# Fitting a helical minibinder to a GntR-type domain

The site on this HTH gntR-type domain-containing protein from Bacilli poses a problem of mixed chemistry. Leucine, isoleucine, methionine and proline lie among charged side chains and exposed backbone groups, so a binder has to cover greasy surface while accommodating its polar neighbours. Our starting point is a 63-residue minibinder that presents two helices to the site.

All structures and outcomes here are computed, with no measured affinity behind them.

Target sequence: MVTINKNGNKAYYEQLVLSIKEDILQGILQPGDRIPSVREMAKQLLMNPNTVSKAYKVLEAEQVLVTVKGKGTFVRESGELPRNELRIQQLREQLNDLVVEARHLQVTSEELIGWVQAAEEKLGGHER

Starting binder: DEDEDEDGETRERRRRRQLRLLRYFHRYYREIKRAAGGGMSLAEQDEARERAFALAEAKLAAQ

The predicted pose of the binder on its target:
């Protein structure tokens, strides 16, 4: 199911979530790295602390970040987690819905594959 | 905090600026971290983030 955002963009906390995930995928943030506290990040970005807090809670719930009391918030060691097969299956079902819409709109398979490749290149183009 | 008392245009302009600041921050932080070879201590990471924010602010101010 595709949710249409009438404002044409993601909520700001979701954009912060995505930005941090992209940094991790690109190797800018590595497992074990500490990230700023909610307060410090909000100060540095001139962003509402509630927005930053929401983003951090999402990332912690997804096991991307972990907060260690008295030490701070860290990028979680990704190699210790098995693949989340339930979330992967959900993603596959969302992709199937997208493909149906794309074919209705006369987007070819070659175009879709090209879009995937372009998205991968923006993440730093890991060795292929 | 201030979002409830601002008109919609002012709020959206501020939010666009914040997103541009974030985008430049990530670019500069990535460059600093790559130059360091990835072995920064926690204190060095804090310093790199502060430097990256300063560079991002300067870049945004130049526009």
């Amino acid at each position: 199911m595709v949710t249409i955002n009438k404002n044409g963009n993601k909520a700001y906390y979701e954009q912060l979530v995505l930005s941090i995930k992209e940094d991790i995928l690109q190797g800018i943030l590595q497992p074990g790295d500490r990230i700023p506290s909610v307060r410090e990040m909000a100060k540095q970005l001139l962003m509402n602390p509630n927005t930053v807090s929401k983003a951090y809670k999402v990332l912690e719930a997804e096991q991307v970040l972990v907060t260690v009391k008295g030490k701070g918030t860290f990028v979680r060691e990704s190699g210790e987690l098995p693949r989340n097969e339930l979330r992967i299956q959900q993603l596959r079902e969302q992709l199937n819905d997208l493909v149906v819409e794309a074919r209705h709109l006369q987007v070819t398979s070659e175009e879709l594959i090209g879009w995937v490749q372009a998205a991968e290149e923006k993440l730093g183009g890991h060795e292929r | 905090d201030e979002d409830e008392d601002e008109d919609g245009e002012t709020r959206e302009r501020r939010r666009r600026r914040q997103l541009r600041l974030l985008r430049y921050f990530h670019r500069y932080y990535r460059e600093i971290k790559r130059a360091a070879g990835g072995g920064m201590s926690l204190a060095e990471q804090d310093e790199a983030r502060e430097r990256a924010f300063a560079l991002a602010e300067a870049k945004l101010a130049a526009q």

Each variant is made from, and compared with, the best design so far. Residues belong to the binder unless identified as the target's.

## D3->E/F53->Y

The variant D3->E/F53->Y gives a predicted loss. Loop residue D3 has no lasting contact, whereas F53 on helix 2 rests against target Q44 and L45. The added hydroxyl may be awkward there, but the variant cannot be placed reliably, and the two replacements cannot be separated.

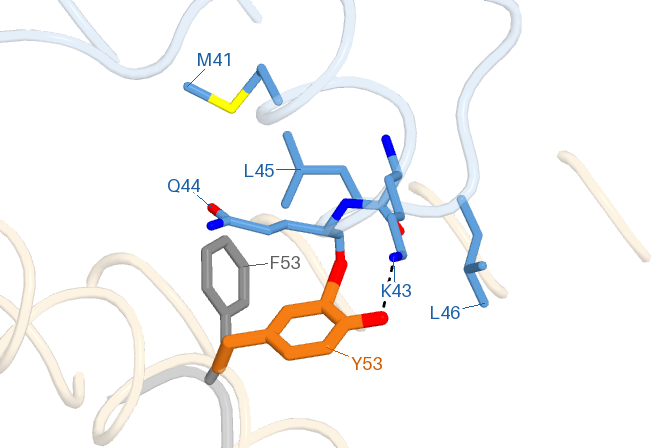
F53->Y near target Q44 and L45, with the old side chain gray, the new one orange and target residues blue. These views use one predicted model apiece and draw its polar contacts as dashes; the text follows the consensus of the predictions, so the two can differ.

## Q18->A/L21->F

With Q18->A/L21->F, we expect a weaker binder. On helix 1, Q18 hydrogen-bonds to the backbone of target L46 and touches target M47, while L21 meets target L45. Alanine cannot make that bond and phenylalanine may crowd its neighbours, though the new pose is too uncertain to confirm either explanation.

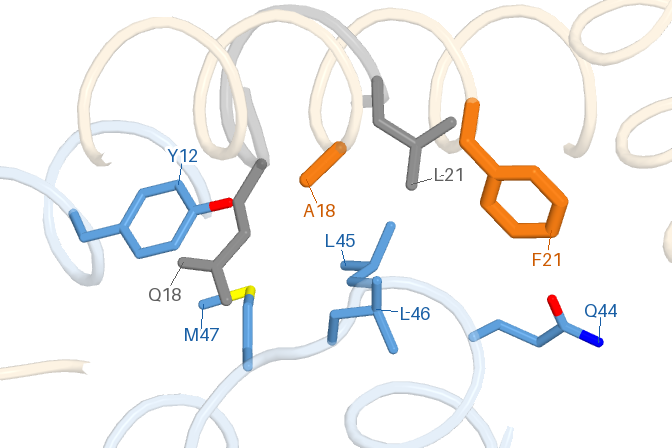
Q18->A/L21->F beside target L45, L46 and M47.

## R15->H/H26->F/F53->W

R15->H/H26->F/F53->W brings a large predicted gain and becomes the best design so far. The binder shifts on the site. On helix 1, position 26 trades a hydrogen bond with target D23 for nonpolar contact with target L29, I35 and P36. H15 lies against target Y12, as arginine does, and adds a backbone hydrogen bond to it.

On helix 2, the larger ring of W53 keeps target Q44 and L45, reaches target P36 and hydrogen-bonds to target E40. Better coverage of hydrophobic surface is a plausible cause, but the credit belongs to all three replacements together.

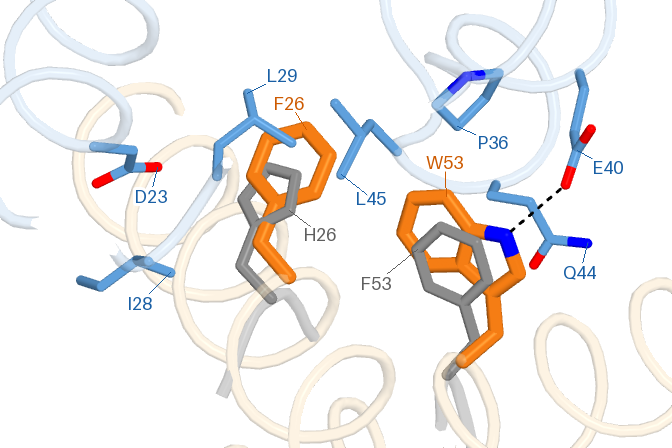
H26->F/F53->W near target L29, P36, E40 and L45, with the old binder laid onto the new pose.

## E12->I/L19->H/R23->I

E12->I/L19->H/R23->I is far inferior by the score. On helix 1, L19 nestles among target Y12, Q15 and L16; in a shifted pose, histidine instead meets target S19 and D23. I23 retains contact with target I28 but lacks arginine's salt bridge to target D23 and hydrogen bond to target Q26. Position 12, previously free, only grazes target N9. H15 and Q18 also lose their bonds to target Y12, suggesting that this end of the interface is unsettled.

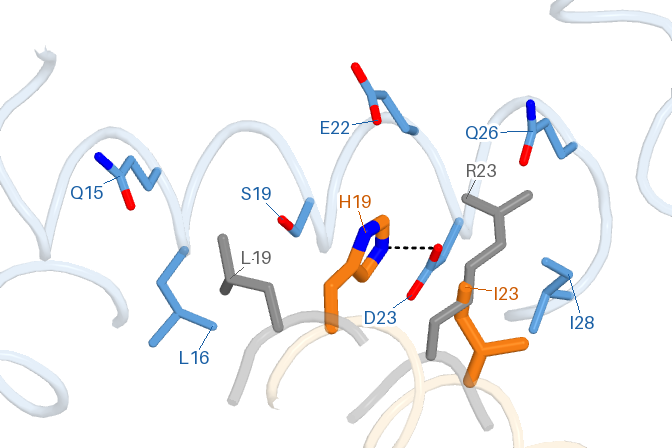
L19->H/R23->I among target L16, S19, D23 and I28.

## H15->G/R27->L/R30->E

A predicted loss follows H15->G/R27->L/R30->E, all on helix 1. Glycine gives up most of the contact with target Y12, while L27 meets target I28 just as arginine does. R30 touches target I28 and hydrogen-bonds to the backbone of target G27; glutamate instead puts a negative charge near target D33. Both that repulsion and glycine's poor helix propensity could contribute.

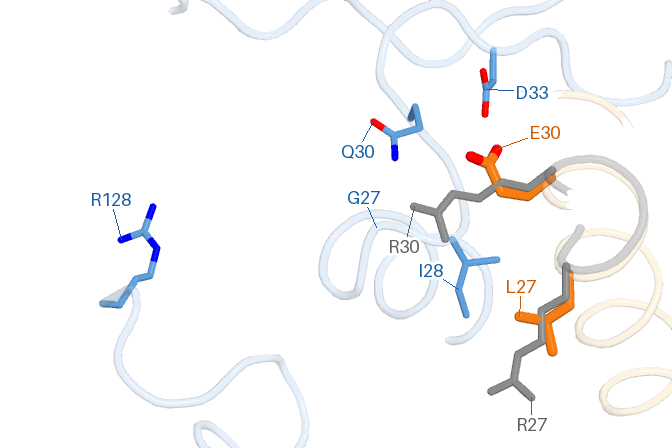
R27->L/R30->E near target G27, I28 and D33.

## L22->T/F26->R/R34->F

L22->T/F26->R/R34->F is expected to be a much weaker binder. Two hydrophobic contacts on helix 1 disappear: L22 with target M41 and L45, and F26 with target L29, I35 and P36. The binder adopts a different pose, where R26 pairs with target E127 and T22 merely brushes target Q26. Position 34 stays out of contact. The greasy patch probably suits these polar replacements poorly.

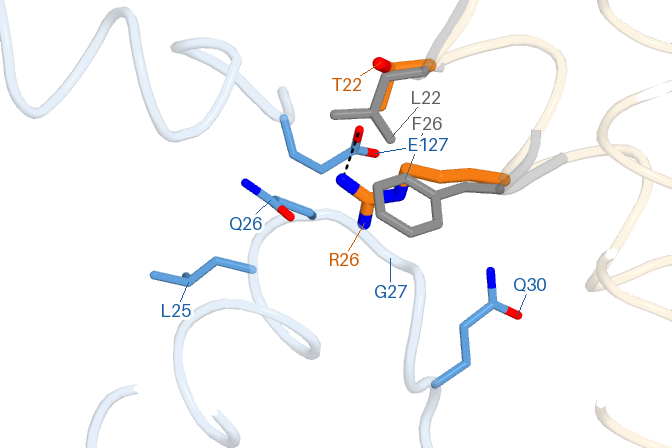
L22->T/F26->R near target Q26, Q30 and E127, with the old binder laid onto the new pose.

## F26->M

On its own, F26->M is inferior by the score. Methionine keeps target L29 but loses target I35 and P36, and a new contact between Q18 and target M47 does not compensate. In this setting, the rigid ring seems to cover the patch better than a flexible chain.

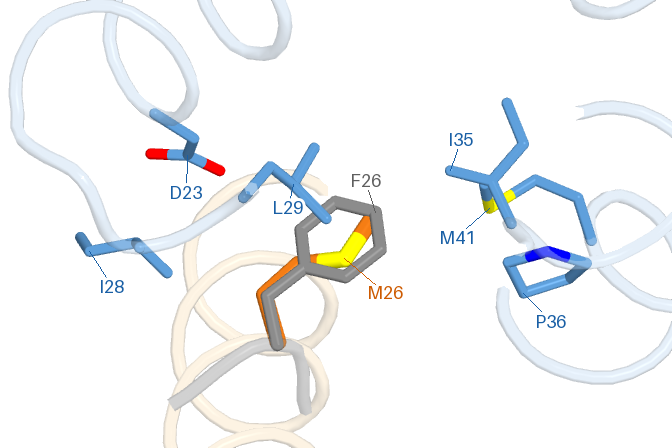
F26->M beside target L29, I35 and P36.

## H15->L/F26->N

H15->L/F26->N produces a large predicted loss. It removes both the histidine at target Y12 and the phenyl ring at target L29, I35 and P36. Burying a polar amide on that patch would probably be costly, but there is no trustworthy pose to inspect.

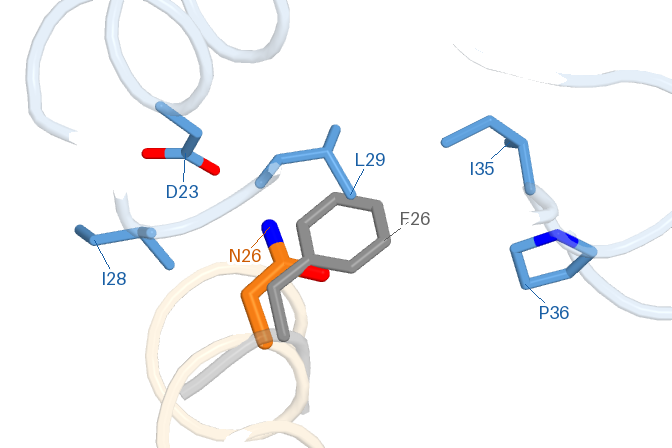
F26->N near target L29, I35 and P36, with the variant laid onto the earlier design's pose.

## R14->H/L22->F/R23->L

By the score, R14->H/L22->F/R23->L is far inferior. R14 on helix 1 has no regular partner. Phenylalanine may be too bulky for leucine's place against target M41 and L45, and L23 cannot reproduce arginine's polar bonds to target D23 and Q26. Without a dependable pose, the cause remains open.

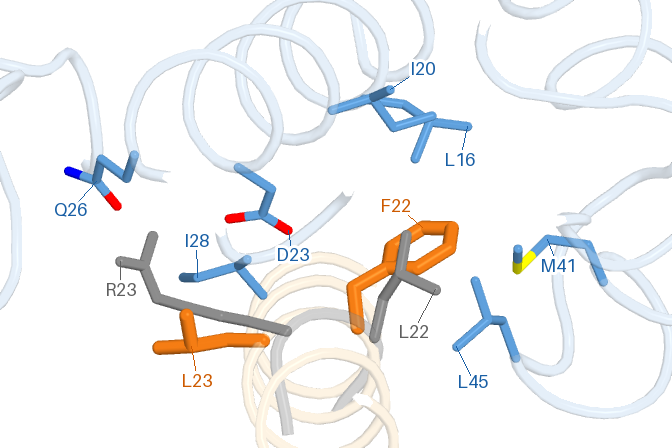
L22->F/R23->L near target D23, Q26, M41 and L45.

## R49->Q

The single replacement R49->Q yields a predicted gain and is carried forward. Arginine on helix 2 sits close to another positive charge, target R34. Neutral glutamine hydrogen-bonds to that residue's backbone and leans on target P36. Nearby, Y29 also gains a bond to the backbone of target R34, and D46 forms a salt bridge with its side chain. W53 exchanges its bond to target E40 for contact with target M41. Relieving the repulsion apparently lets this edge of the interface close.

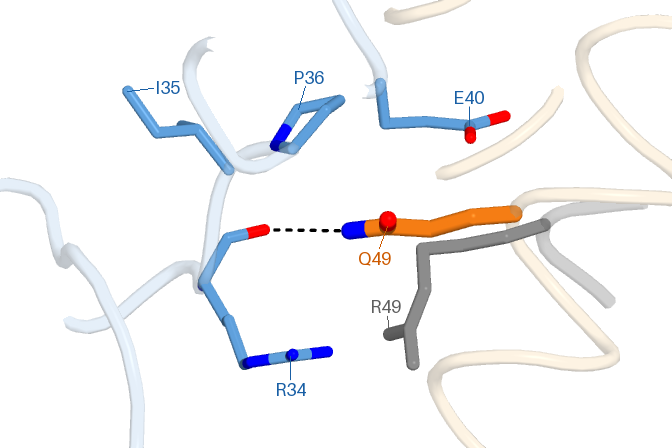
R49->Q beside target R34 and P36.

## R23->M

R23->M leaves predicted binding about the same and is not kept. The salt bridge to target D23 and hydrogen bond to target Q26 vanish, and methionine finds no steady partner. Those bonds may do little more than repay the cost of shedding water.

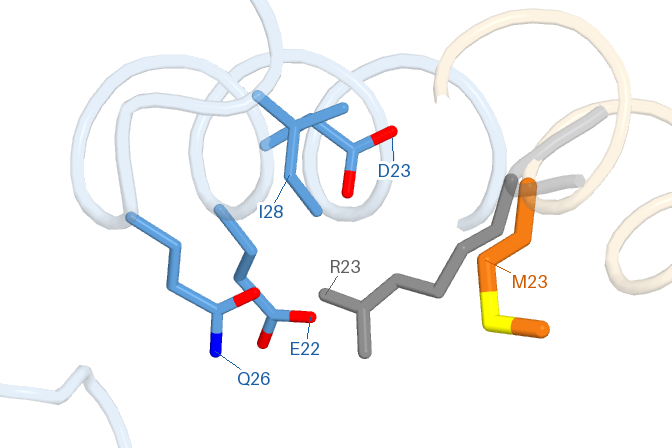
R23->M near target D23 and Q26.

## L42->E/W53->N

We expect a weaker binder from L42->E/W53->N, both on helix 2. Tryptophan spans target P36, M41, Q44 and L45, whereas asparagine reaches only target Q44. Position 42 leaves target K71 and scarcely meets target R34, whose backbone loses its bonds to Y29 and Q49. The smaller hydrophobic footprint is a likely contributor, though it is not isolated.

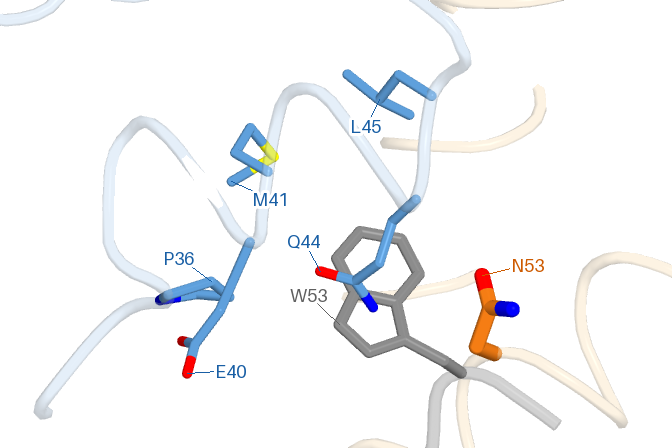
W53->N among target P36, M41, Q44 and L45.

## R16->E/F26->A/Q49->I

R16->E/F26->A/Q49->I is roughly level by the score, so the best design so far stands. A26 keeps target L29 but loses target I35. I49 rests against target R34 without glutamine's hydrogen bond, and R23 loses its polar bonds. Meanwhile, position 16 on helix 1, previously unengaged, reaches target I4 and N5, and Y29 and K33 gain contact with target R34 and D33, respectively. These changes may cancel, so we cannot conclude that alanine alone is harmless.

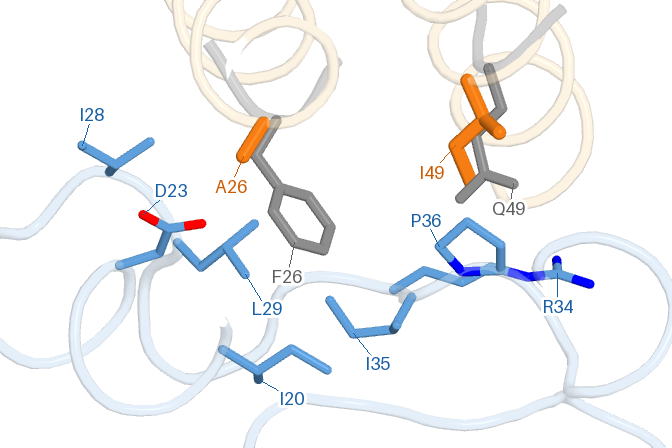
F26->A/Q49->I near target L29, R34, I35 and P36.

## E12->N

E12->N makes no appreciable difference to predicted binding and is set aside. Glutamate has no persistent contact and asparagine only skims target G8, consistent with a peripheral position.

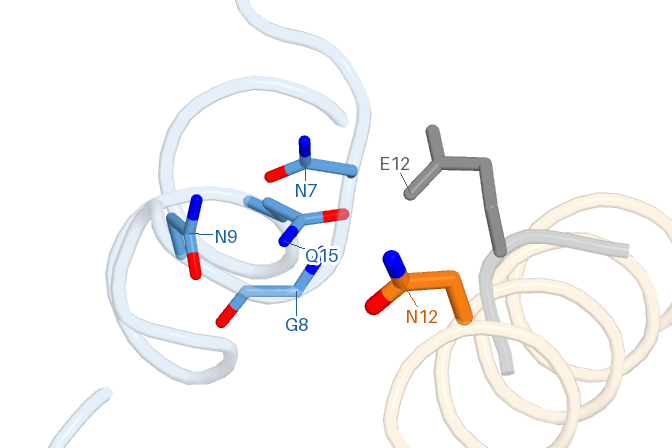
E12->N near target G8 and N9.

## R11->V/F25->H/R27->P

For R11->V/F25->H/R27->P, the predicted loss is large. Position 11 remains unengaged, and H25 retains little of phenylalanine's contact with target P36. P27 still meets target I28, but proline lacks the amide hydrogen a helix needs. Distortion of helix 1 could explain why Y29 and R30 lose their bonds to the backbone of target R34 and G27, respectively.

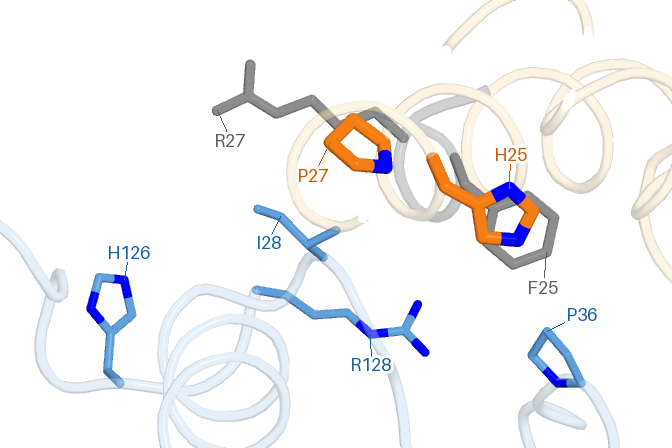
F25->H/R27->P beside target I28 and P36.

## R23->K/G39->P

R23->K/G39->P is superior by the score, and both replacements are carried forward. Lysine gives up the bond to target Q26 but forms salt bridges with both target E22 and D23. It also lies against target S19 and D23 and hydrogen-bonds to the backbone of target S19. Loop position 39 has no steady contact before or after, though proline might stiffen the link between the helices. Either replacement, or both, could be responsible.

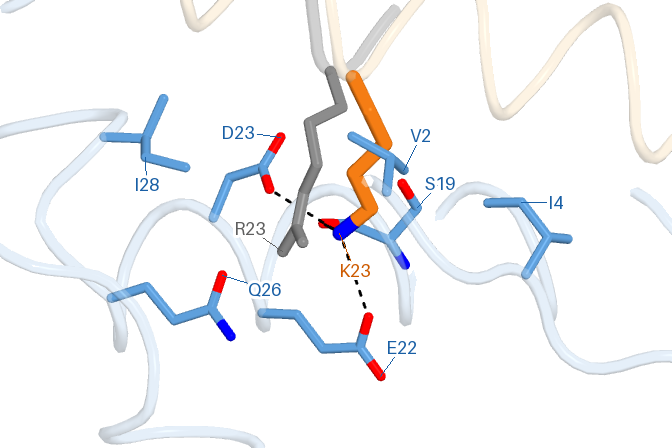
R23->K among target S19, E22, D23 and Q26.

## F25->M

F25->M is expected to be a weaker binder. Both side chains touch target P36, so the local contacts do not explain the result. The effect may be indirect: K23 leaves target S19 and E22 for target Q26 and I28, while F26 picks up target P36.

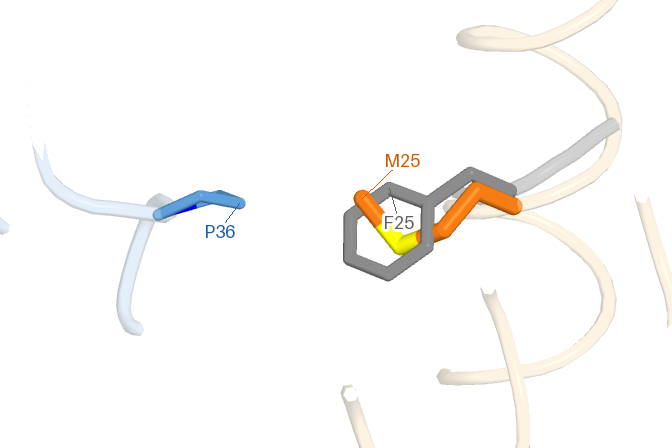
F25->M beside target P36.

## E12->M/K23->G/F25->Y

The combination E12->M/K23->G/F25->Y leads to a predicted loss. Position 12 stays free, and glycine removes lysine's network with target S19, E22 and D23. Y25 still meets target P36, but Y29 and Q49 lose their bonds to the backbone of target R34. The missing lysine, a looser helix and the added hydroxyl are all possible causes.

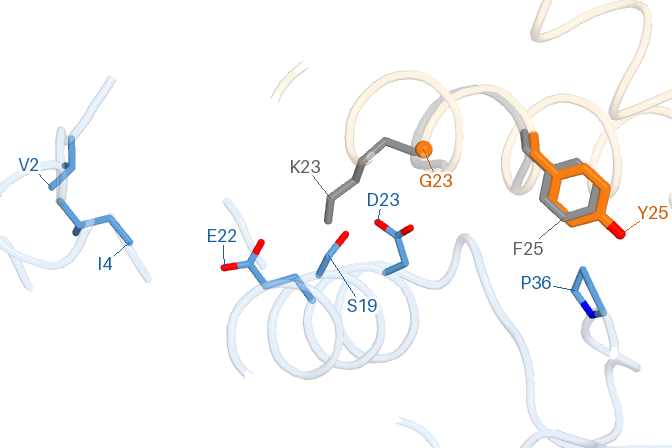
K23->G/F25->Y near target S19, E22, D23 and P36.

## K23->R/F26->A

K23->R/F26->A comes out inferior by the score. Arginine returns to target D23 and Q26, giving up target S19 and E22, while alanine keeps target L29 without reaching target I35. Since F26->A is tolerated in an earlier combination, we cannot assign it the whole loss.

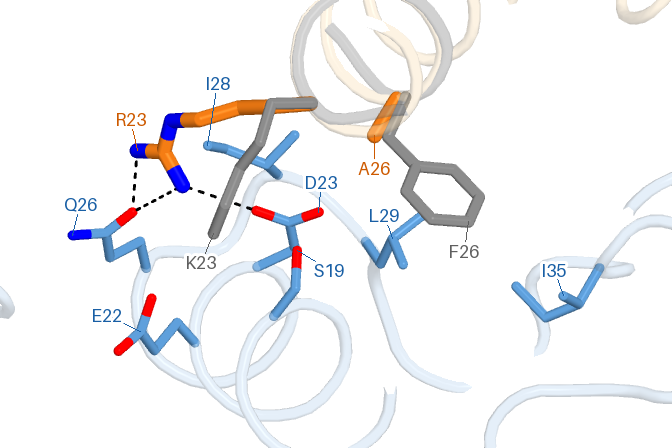
K23->R/F26->A near target E22, D23, L29 and I35.

## The resulting design

The best design overall is the R23->K/G39->P variant, which differs from the start by R15->H/R23->K/H26->F/G39->P/R49->Q/F53->W. It is expected to be a much stronger binder than the starting design, and its interface is predicted with confidence.

Final binder: DEDEDEDGETRERRHRRQLRLLKYFFRYYREIKRAAGGPMSLAEQDEAQERAWALAEAKLAAQ

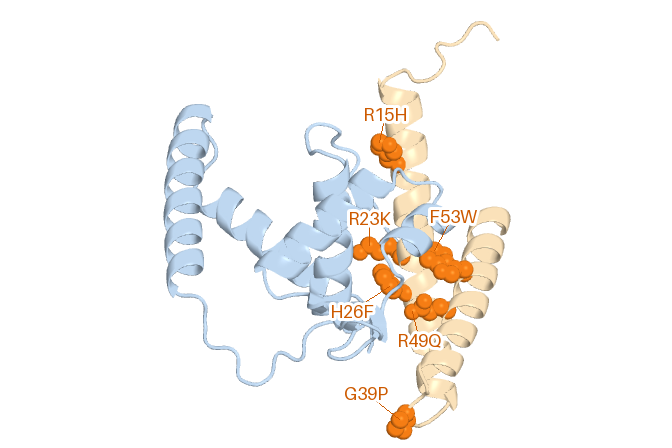
The final complex, with the target pale blue, the binder pale orange and side chains that differ from the start as orange spheres.

## What this target wants

The predictions favor a hydrophobic centre. L21 and L22 cover target L45, with L22 also reaching target M41. F25 sits on target P36, F26 on target L29 and I35, and W53 across target P36, M41, Q44 and L45. Single replacements favor phenylalanine over methionine at both 25 and 26; the support for tryptophan comes from combinations. At one end, H15, Q18 and L19 gather around target Y12.

Around that centre, the predictions favor matched charges and hydrogen bonds to the target's backbone. K23 faces target E22 and D23, K33 faces target D33, and D46 faces target R34, while Q18, Y29, R30 and Q49 bond to backbone groups. The clearest single lesson is to prefer neutral glutamine to arginine at 49, beside target R34.

They argue against like charges at 30 and 49, small polar or charged replacements in the hydrophobic centre, extra bulk at 22, and glycine or proline within helix 1, although most of these warnings rest on variants with several replacements.